# Mutational analysis of a minibinder against the toxin CcdB

The target is the toxin CcdB from Rhodobacterales, a member of a family known for poisoning DNA gyrase. Its binding site combines hydrophobic strand and loop surfaces with a short helix and several charged residues.

Target sequence: MQKFDVFKIGADLYLVVQAQHLLDLNTVVLVPILPSDALPPLRPLTIDIQIEGDPYRIRAHMPLTVDAQLLRHLKPVHQLSPEEGQNVMDGLNTILWGL

Starting binder sequence: MSRKERIRAKLAFNLRLVEEWRQQAIKFFDDLKAEVKEEEGDGEEGLRNRAEVDALKAAQLRAVEAMRQYLLREAERLLAEAEEEERRGGGHHH

Backbone model:
């Protein structure tokens, strides 16, 4: 499991924005990714990305923390490029300061 | 729009964000629990891992509730501050 991996869990996509390796546990922080047309444009803080040419929006205000071992049976369906990952991190920093 | 109206509008917006977060967290952990059941079955490890999913869900929902309470407290503080400023500004009646 690597930073900026995308997993499908149920019908939804989730982006790994942090993977932390501690002495006892490996934890990950995920944020949901929804299709761009799934949300009203009421939110100035969504981060737009494309996955295989399809547009998506990252829901950075919805972080989810999970033990990485609970995801061990899953393979990522995508991984962001370094440039895409940096754009996500810049957007997350903007949103976190706005909360 | 007045300062108090802006504070209330921002609170309403942020509470909507928190509720969306709550609902997505519930869905995520319920979906994950179902996938663990499908992959690992009802053996000792599968039951233990699903219990861990439930524990993580509870911890996540406590964090969501803590954020909701923080937002309410901050809005109350800002509204009280705005009310005091409005009274000081309105205290010059002649």
């Amino acid at each position: 499991m690597q930073k900026f991996d995308v997993f499908k869990i149920g019908a939804d996509l989730y982006l790994v924005v942090q993977a932390q390796h501690l002495l006892d546990l490996n934890t990950v922080v995920l944020v949901p990714i929804l299709p761009s047309d799934a949300l009203p444009p009421l939110r100035p803080l969504t981060i737009d990305i494309q996955i295989e040419g399809d547009p998506y929006r990252i829901r950075a205000h919805m972080p989810l923390t999970v033990d990485a071992q609970l995801l061990r049976h899953l393979k990522p369906v995508h991984q962001l490029s370094p440039e895409e990952g940096q754009n996500v991190m810049d957007g997350l920093n903007t949103i976190l300061w706005g909360l | 729009m007045s300062r108090k109206e802006r504070i209330r509008a921002k609170l309403a917006f942020n509470l909507r964000l928190v509720e969306e977060w709550r609902q997505q967290a519930i869905k995520f952990f319920d979906d994950l629990k179902a996938e663990v059941k499908e992959e690992e079955g009802d053996g000792e490890e599968g039951l233990r891992n699903r219990a861990e999913v439930d524990a993580l869900k509870a911890a996540q929902l406590r964090a969501v509730e803590a954020m909701r309470q923080y937002l309410l407290r901050e809005a109350e503080r800002l509204l009280a501050e705005a009310e005091e400023e409005e009274r000081r500004g309105g205290g010059h009646h002649h």

The 94-residue binder meets the site with two helices. Each variant is made from, and compared with, the best design so far, called the parent. All complexes are modeled, and all binding outcomes are predictions rather than measurements.

## E20L/Q24H/Q60F

According to the prediction, E20L/Q24H/Q60F makes the binder much worse at holding the target. In the parent, Glu20 pairs with target Arg59, Gln24 hydrogen-bonds to target Asp12 and Tyr14, and Gln60 bonds to the target backbone at Pro63 and Thr65. The variant cannot be placed reliably, plausibly because several polar anchors change at once. The parent is kept.

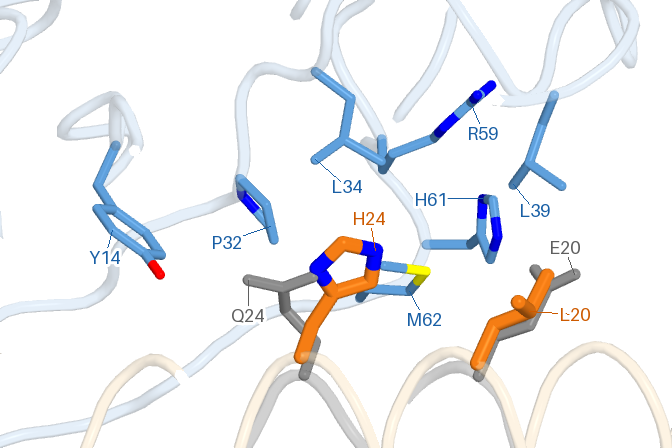
Q24H and E20L, with old side chains in gray, new ones in orange, and target residues including Tyr14, Arg59 and His61 in blue. The close-ups each come from a single predicted structure, whose polar contacts are dashed; the text counts only contacts that most of the models share.

## K27P/E52D

The predicted effect of K27P/E52D on binding is strongly unfavorable. Binder Lys27 forms a salt bridge with target Asp12; proline removes that charge and probably distorts the first helix. Binder Asp52 preserves a negative charge that, in the parent, lies beside target Asp67. No dependable binding arrangement emerges, and neither mutation is retained.

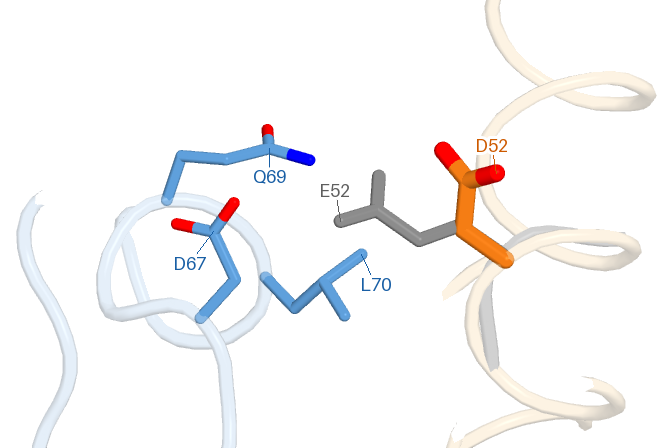
E52D laid onto the parent's pose, near target Asp67, Gln69 and Leu70.

## L17A/E39H

If we introduce L17A/E39H, we see tighter predicted binding. Binder Leu17 rests against target Arg43 and His61, whereas alanine only grazes this region. Binder His39 lies against target His73, as the glutamate does, and binder Glu35 loses its hold on target Ile9 and Gly10. These contacts do not explain the gain. The variant becomes the parent.

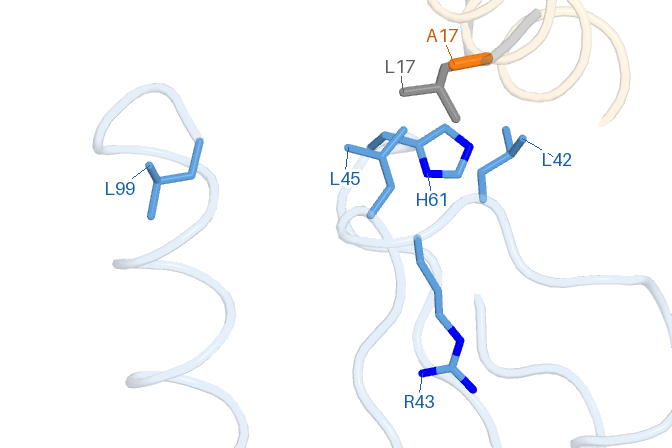
L17A beside target Leu42, Arg43, Leu45 and His61.

## E35I/E52K

After E35I/E52K, the computed affinity is higher. Binder Ile35 packs against target Ile9 and Leu74, which the glutamate hardly reaches. Binder Lys52 replaces a like-charge encounter with target Asp67 by a salt bridge. Both changes suit their surroundings, although their contributions cannot be separated, and both are carried forward.

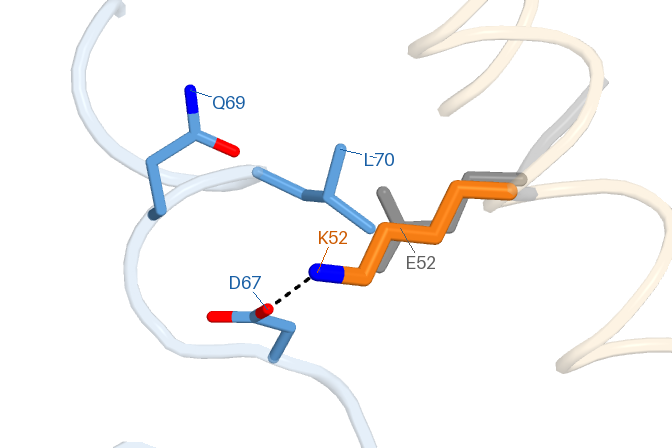
E52K beside target Asp67, Gln69 and Leu70.

## F13L/A25Q/L32Q

The binder is modified through F13L/A25Q/L32Q, and its predicted affinity falls sharply. In the parent, Phe13 touches target Leu42, Ala25 sits near target Leu64, and Leu32 lies against target Leu70 and Leu71. Polar glutamines probably fit poorly among these leucines, though the variant's placement is too uncertain to show this. The parent stands.

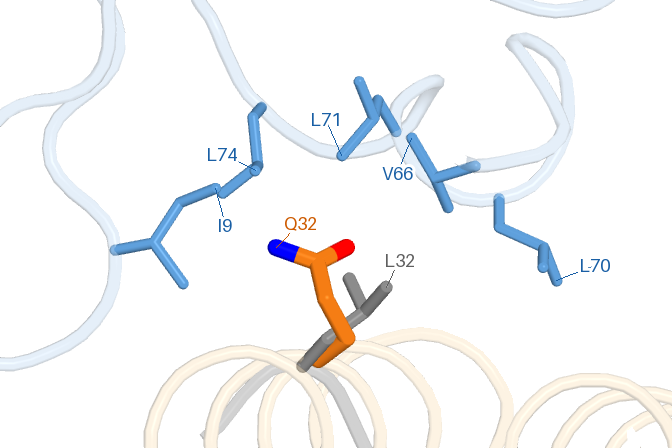
L32Q laid onto the parent's pose, near target Val66, Leu70 and Leu71.

## W21L/E40D

W21L/E40D is predicted to make the binder far worse at holding the target. Binder Trp21 covers target Met62 and Pro63 and hydrogen-bonds to the latter's backbone. Leucine, smaller and lacking a side-chain donor, keeps only the Met62 contact. Binder Asp40 preserves the bonds to target Arg72 and His73, so losing tryptophan is the likelier cause. Both mutations are dropped.

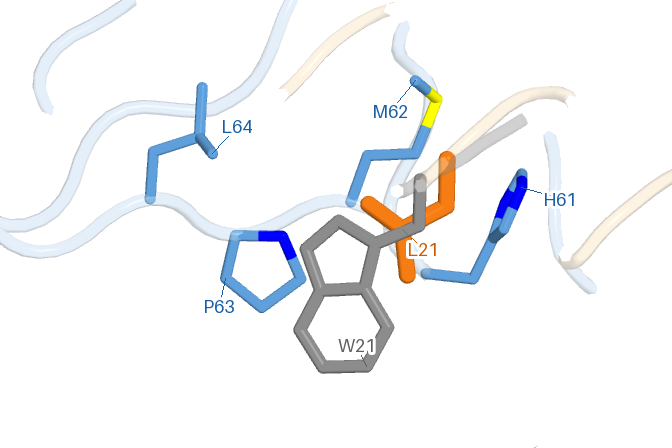
W21L beside target His61, Met62, Pro63 and Leu64.

## K10R/F13L

The computed effect of K10R/F13L on binding is essentially null. Neither lysine nor arginine at binder position 10 engages the target consistently, and binder Leu13 maintains phenylalanine's contact with target Leu42. This tolerance suggests that one or both glutamines account for the F13L/A25Q/L32Q result. The parent is unchanged.

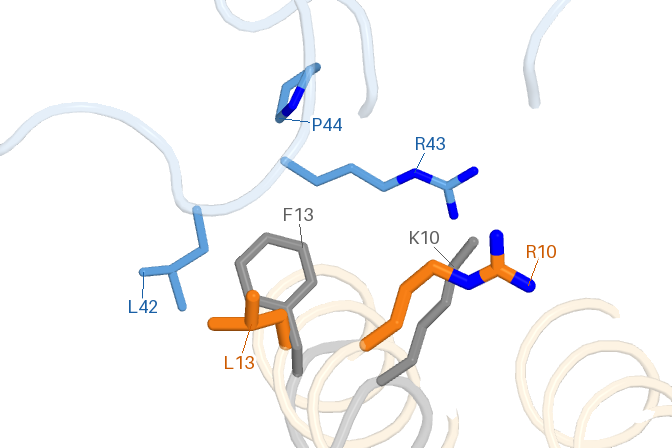
F13L and K10R with target Leu42, Arg43 and Pro44.

## F13L/N14Y/M67K

Introducing F13L/N14Y/M67K gives tighter modeled binding. Binder Asn14 and Met67 have no persistent target partners. The new binder Tyr14 lies against target Leu45, Trp97, Gly98 and Leu99 and hydrogen-bonds to the backbone of target Leu96. Binder Lys67 meets target Trp97, and binder Lys10 now engages target Gly98 and Leu99.

Binder Leu13 simply keeps its contact with target Leu42, so the gain probably comes from extending the interface over the target's hydrophobic C-terminus. All three mutations enter the parent.

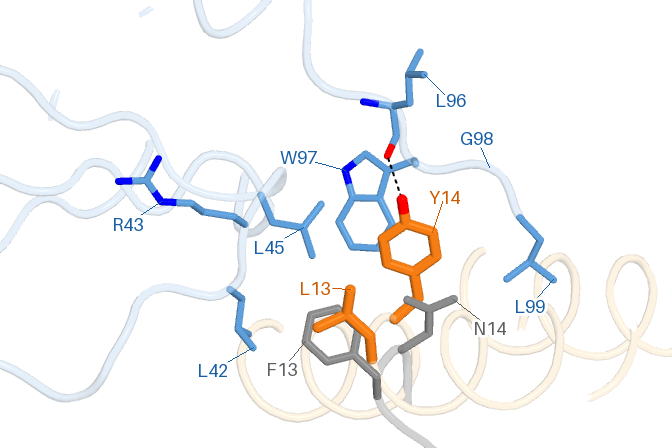
N14Y and F13L with target Leu42, Leu45 and Leu96 through Leu99.

## N49G/K52R

After N49G/K52R, the predicted affinity is about the same. Binder Arg52 preserves the salt bridge to target Asp67, suggesting that either positive side chain serves. Binder Gly49 gives up a hydrogen bond to target Gln69 and most contact with target Leu70, at no evident net cost. The parent is retained.

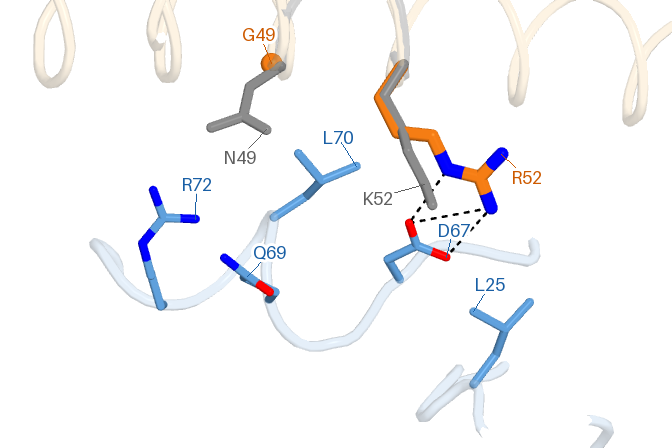
K52R and N49G with target Asp67, Gln69 and Leu70.

## L13F/Q60N

With the binder modified through L13F/Q60N, its computed affinity holds steady. Binder Phe13 reaches target Pro44 and Leu45 as well as Leu42. The shorter binder Asn60 keeps the backbone bond to target Thr65 but loses target Pro63 and Leu64. The effects may cancel or may both be small; neither mutation is adopted.

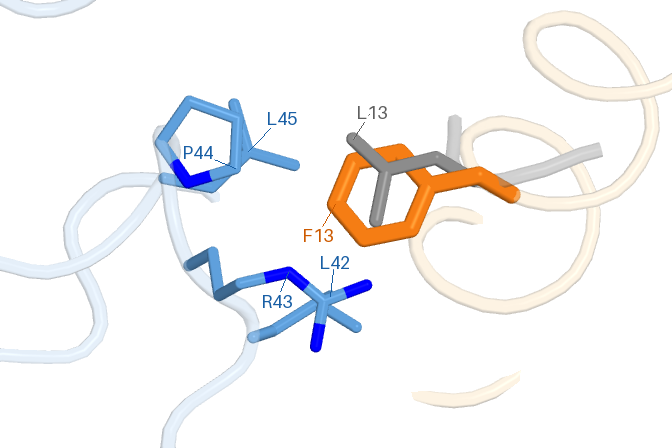
L13F beside target Leu42, Pro44 and Leu45.

## E20R/Q24E/E74F

According to the prediction, E20R/Q24E/E74F greatly weakens the binder's hold. Binder Arg20 faces target Arg59 with a like charge in place of a salt bridge, and binder Glu24 puts a negative charge beside target Asp12. Binder Phe74 loses the glutamate's contact with target Leu99. Repulsion at two neighboring sites is a likely explanation, and the variant is set aside.

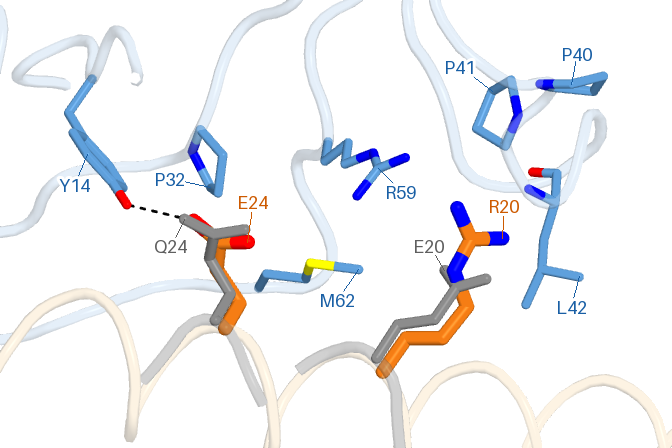
Q24E and E20R with target Tyr14, Pro32, Arg59 and Met62.

## Y14F/K67Y/A75V

The modeled effect of Y14F/K67Y/A75V on binding is unfavorable. Without a hydroxyl, binder Phe14 cannot bond to the backbone of target Leu96, and it touches only target Leu45. Binder Tyr67 loses target Trp97, and binder Val75 finds no lasting partner. The hydroxyl may help secure the target's C-terminus, but its role is not isolated. The parent stays.

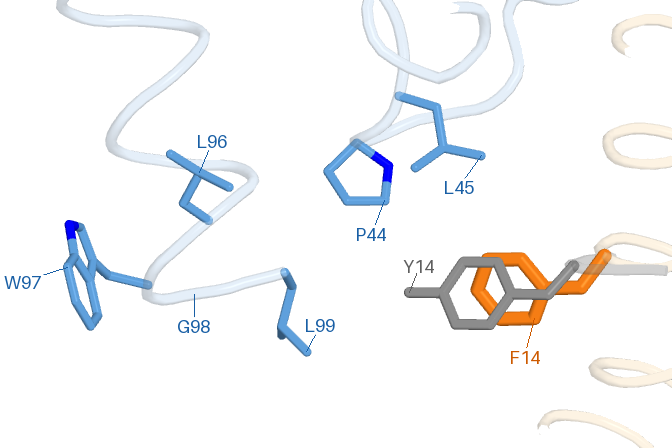
Y14F near target Leu45 and Leu96 through Leu99.

## R16L/W21F

If we introduce R16L/W21F, we see looser predicted binding. Binder position 16 has no stable target contact before or after. Binder Phe21 covers target Met62, Pro63 and Leu64 but lacks tryptophan's backbone hydrogen bond, suggesting that aromatic packing alone is an incomplete substitute. Neither mutation is kept.

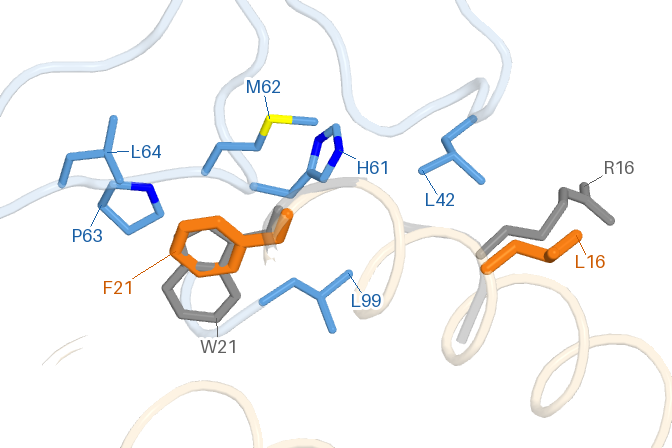
W21F and R16L with target Leu42 and His61 through Leu64.

## Y14N/K67P

After Y14N/K67P, the expected affinity is lower. Both positions lose their target contacts, and binder Lys10 releases target Gly98 and Leu99. Asparagine is probably too short to replace tyrosine at the target's C-terminus, while proline may also disturb the second helix. The parent is unchanged.

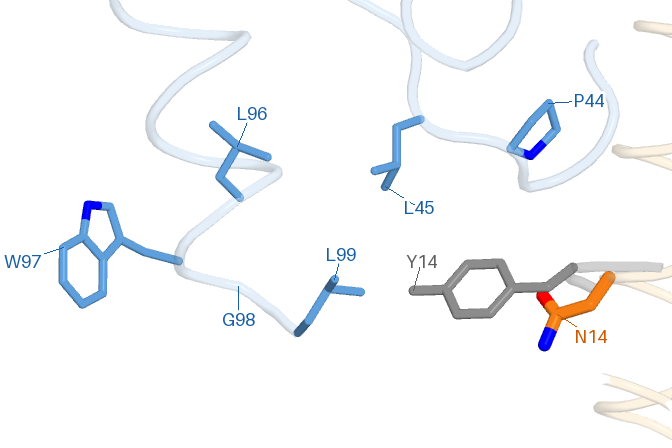
Y14N near target Leu45, Leu96 and Trp97.

## A55E/K67M/L71I

When the binder is modified through A55E/K67M/L71I, its predicted affinity falls. None of the new side chains engages the target consistently. Target Trp97 loses contact with binder positions 67 and 14, even though the tyrosine remains. Binder Lys67 or Leu71 may therefore support the neighboring contacts. The variant is not carried forward.

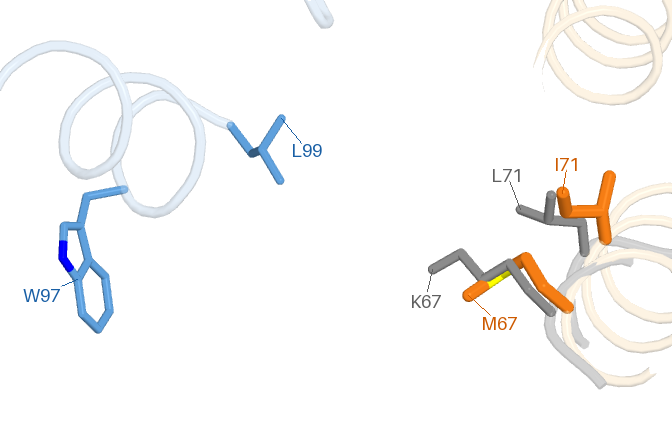
L71I and K67M with target Trp97 and Leu99.

## W21F/L78F

The prediction is that W21F/L78F makes the binder worse at holding the target. Binder Phe21 again lacks the bond to target Pro63. Binder Phe78 loses leucine's contact with target Leu99, and binder Tyr14 separates from target Trp97 and Gly98. Either mutation could contribute, and the parent stands.

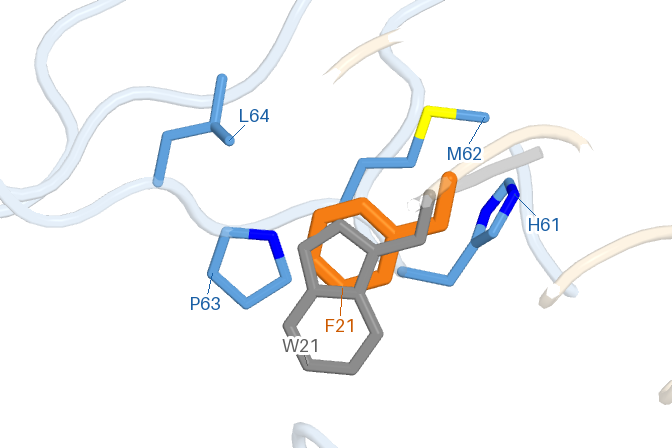
W21F beside target Met62, Pro63 and Leu64.

## L32R/L78Q

The computed effect of L32R/L78Q on binding is strongly unfavorable. Binder Arg32 keeps target Leu70 but loses target Leu71, while binder Gln78 only brushes target Leu99. Other contacts with the target's C-terminus also disappear. Charged or polar groups probably suit these hydrophobic patches less well than leucine does. Both mutations are dropped.

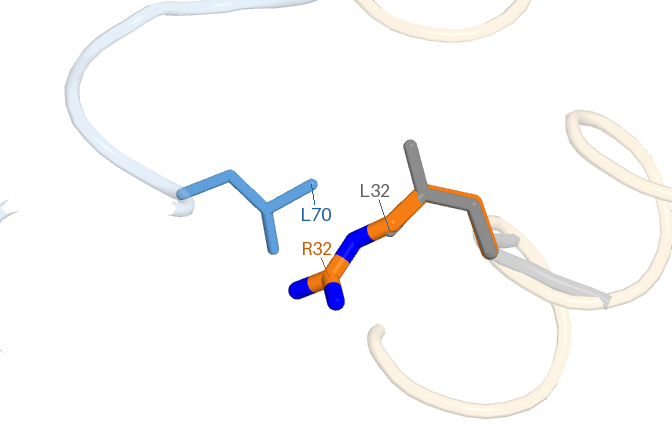
L32R beside target Leu70, with the parent laid onto the variant's pose.

## V36I/E45Y/K67D

Introducing V36I/E45Y/K67D gives looser modeled binding. Binder Ile36 gains packing against target Leu70, but binder Tyr45 forfeits the salt bridge to target Arg72. Target Trp97 loses contact with binder positions 14, 18 and 67. These losses appear to outweigh the added packing, and the parent is retained.

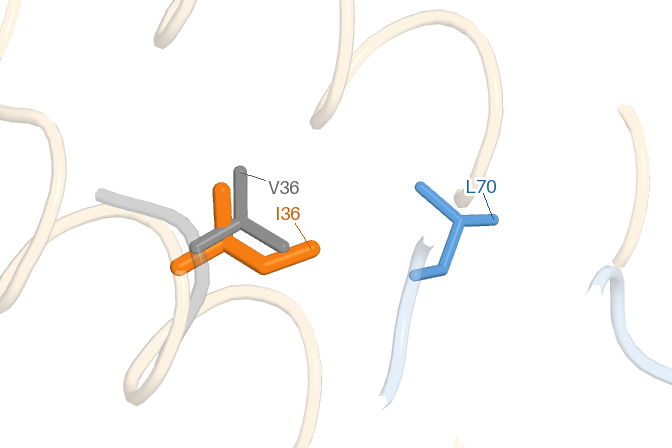
V36I beside target Leu70.

## Q24W/L56Q

After Q24W/L56Q, the predicted affinity is lower. Binder Trp24 touches more of the target but loses glutamine's hydrogen bonds to target Asp12 and Tyr14. Binder Gln56 stays against target Val66 and adds a backbone bond to target Asp67. Covering polar groups without bonding to them may cost more than the new contacts return. The parent is kept.

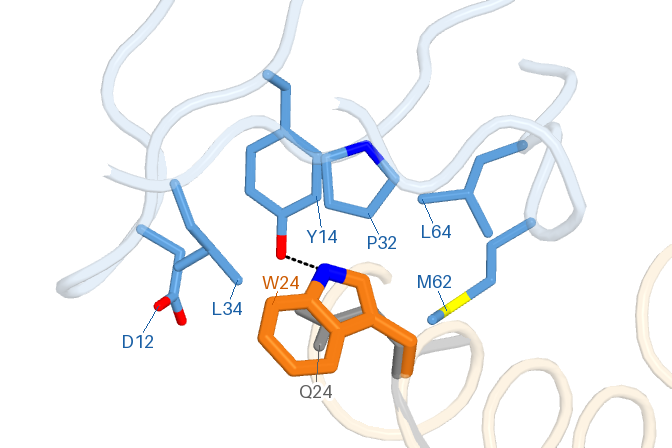
Q24W among target Asp12, Tyr14, Pro32, Leu34 and Met62.

## Final design and target preferences

The best design carries F13L/N14Y/L17A/E35I/E39H/E52K/M67K and is predicted to bind far better than the starting binder.

Final binder sequence: MSRKERIRAKLALYLRAVEEWRQQAIKFFDDLKAIVKEHEGDGEEGLRNRAKVDALKAAQLRAVEAKRQYLLREAERLLAEAEEEERRGGGHHH

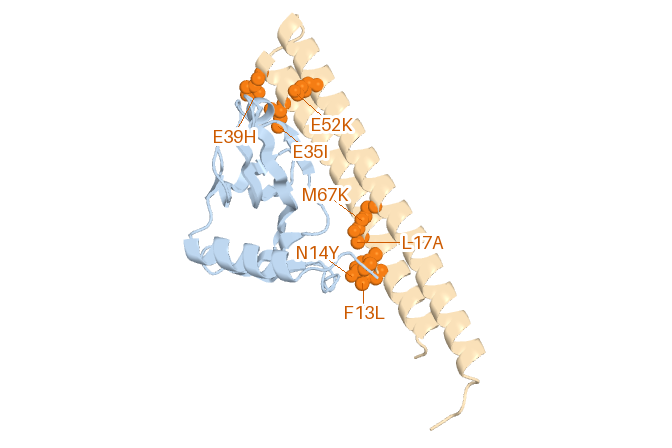
The final complex, with the target in pale blue, the binder in pale orange and side chains that differ from the start as orange spheres.

The predictions favor a hydrophobic interface held by well-placed polar groups, although each preference is inferred from combined mutations. On the binder, Trp21 supplies both packing and a bond to the target backbone, while Leu32 and Ile35 cover target leucines. Binder Phe28 also packs centrally but is never varied. Around this core, the favored binder residues are Glu20 opposite target Arg59, Gln24 and Lys27 at target Asp12, Glu45 at target Arg72, and lysine or arginine at position 52 opposite target Asp67.

The predictions also favor engaging the target's C-terminus through binder Tyr14, supported by Lys10, Lys67 and Leu78. Binder position 13 appears to accept either leucine or phenylalanine. The models argue against like-charge pairs, prolines within the helices, polar replacements for binder Leu32 and Leu78, and trading the hydrogen bonds of binder positions 14, 21 and 24 for packing alone.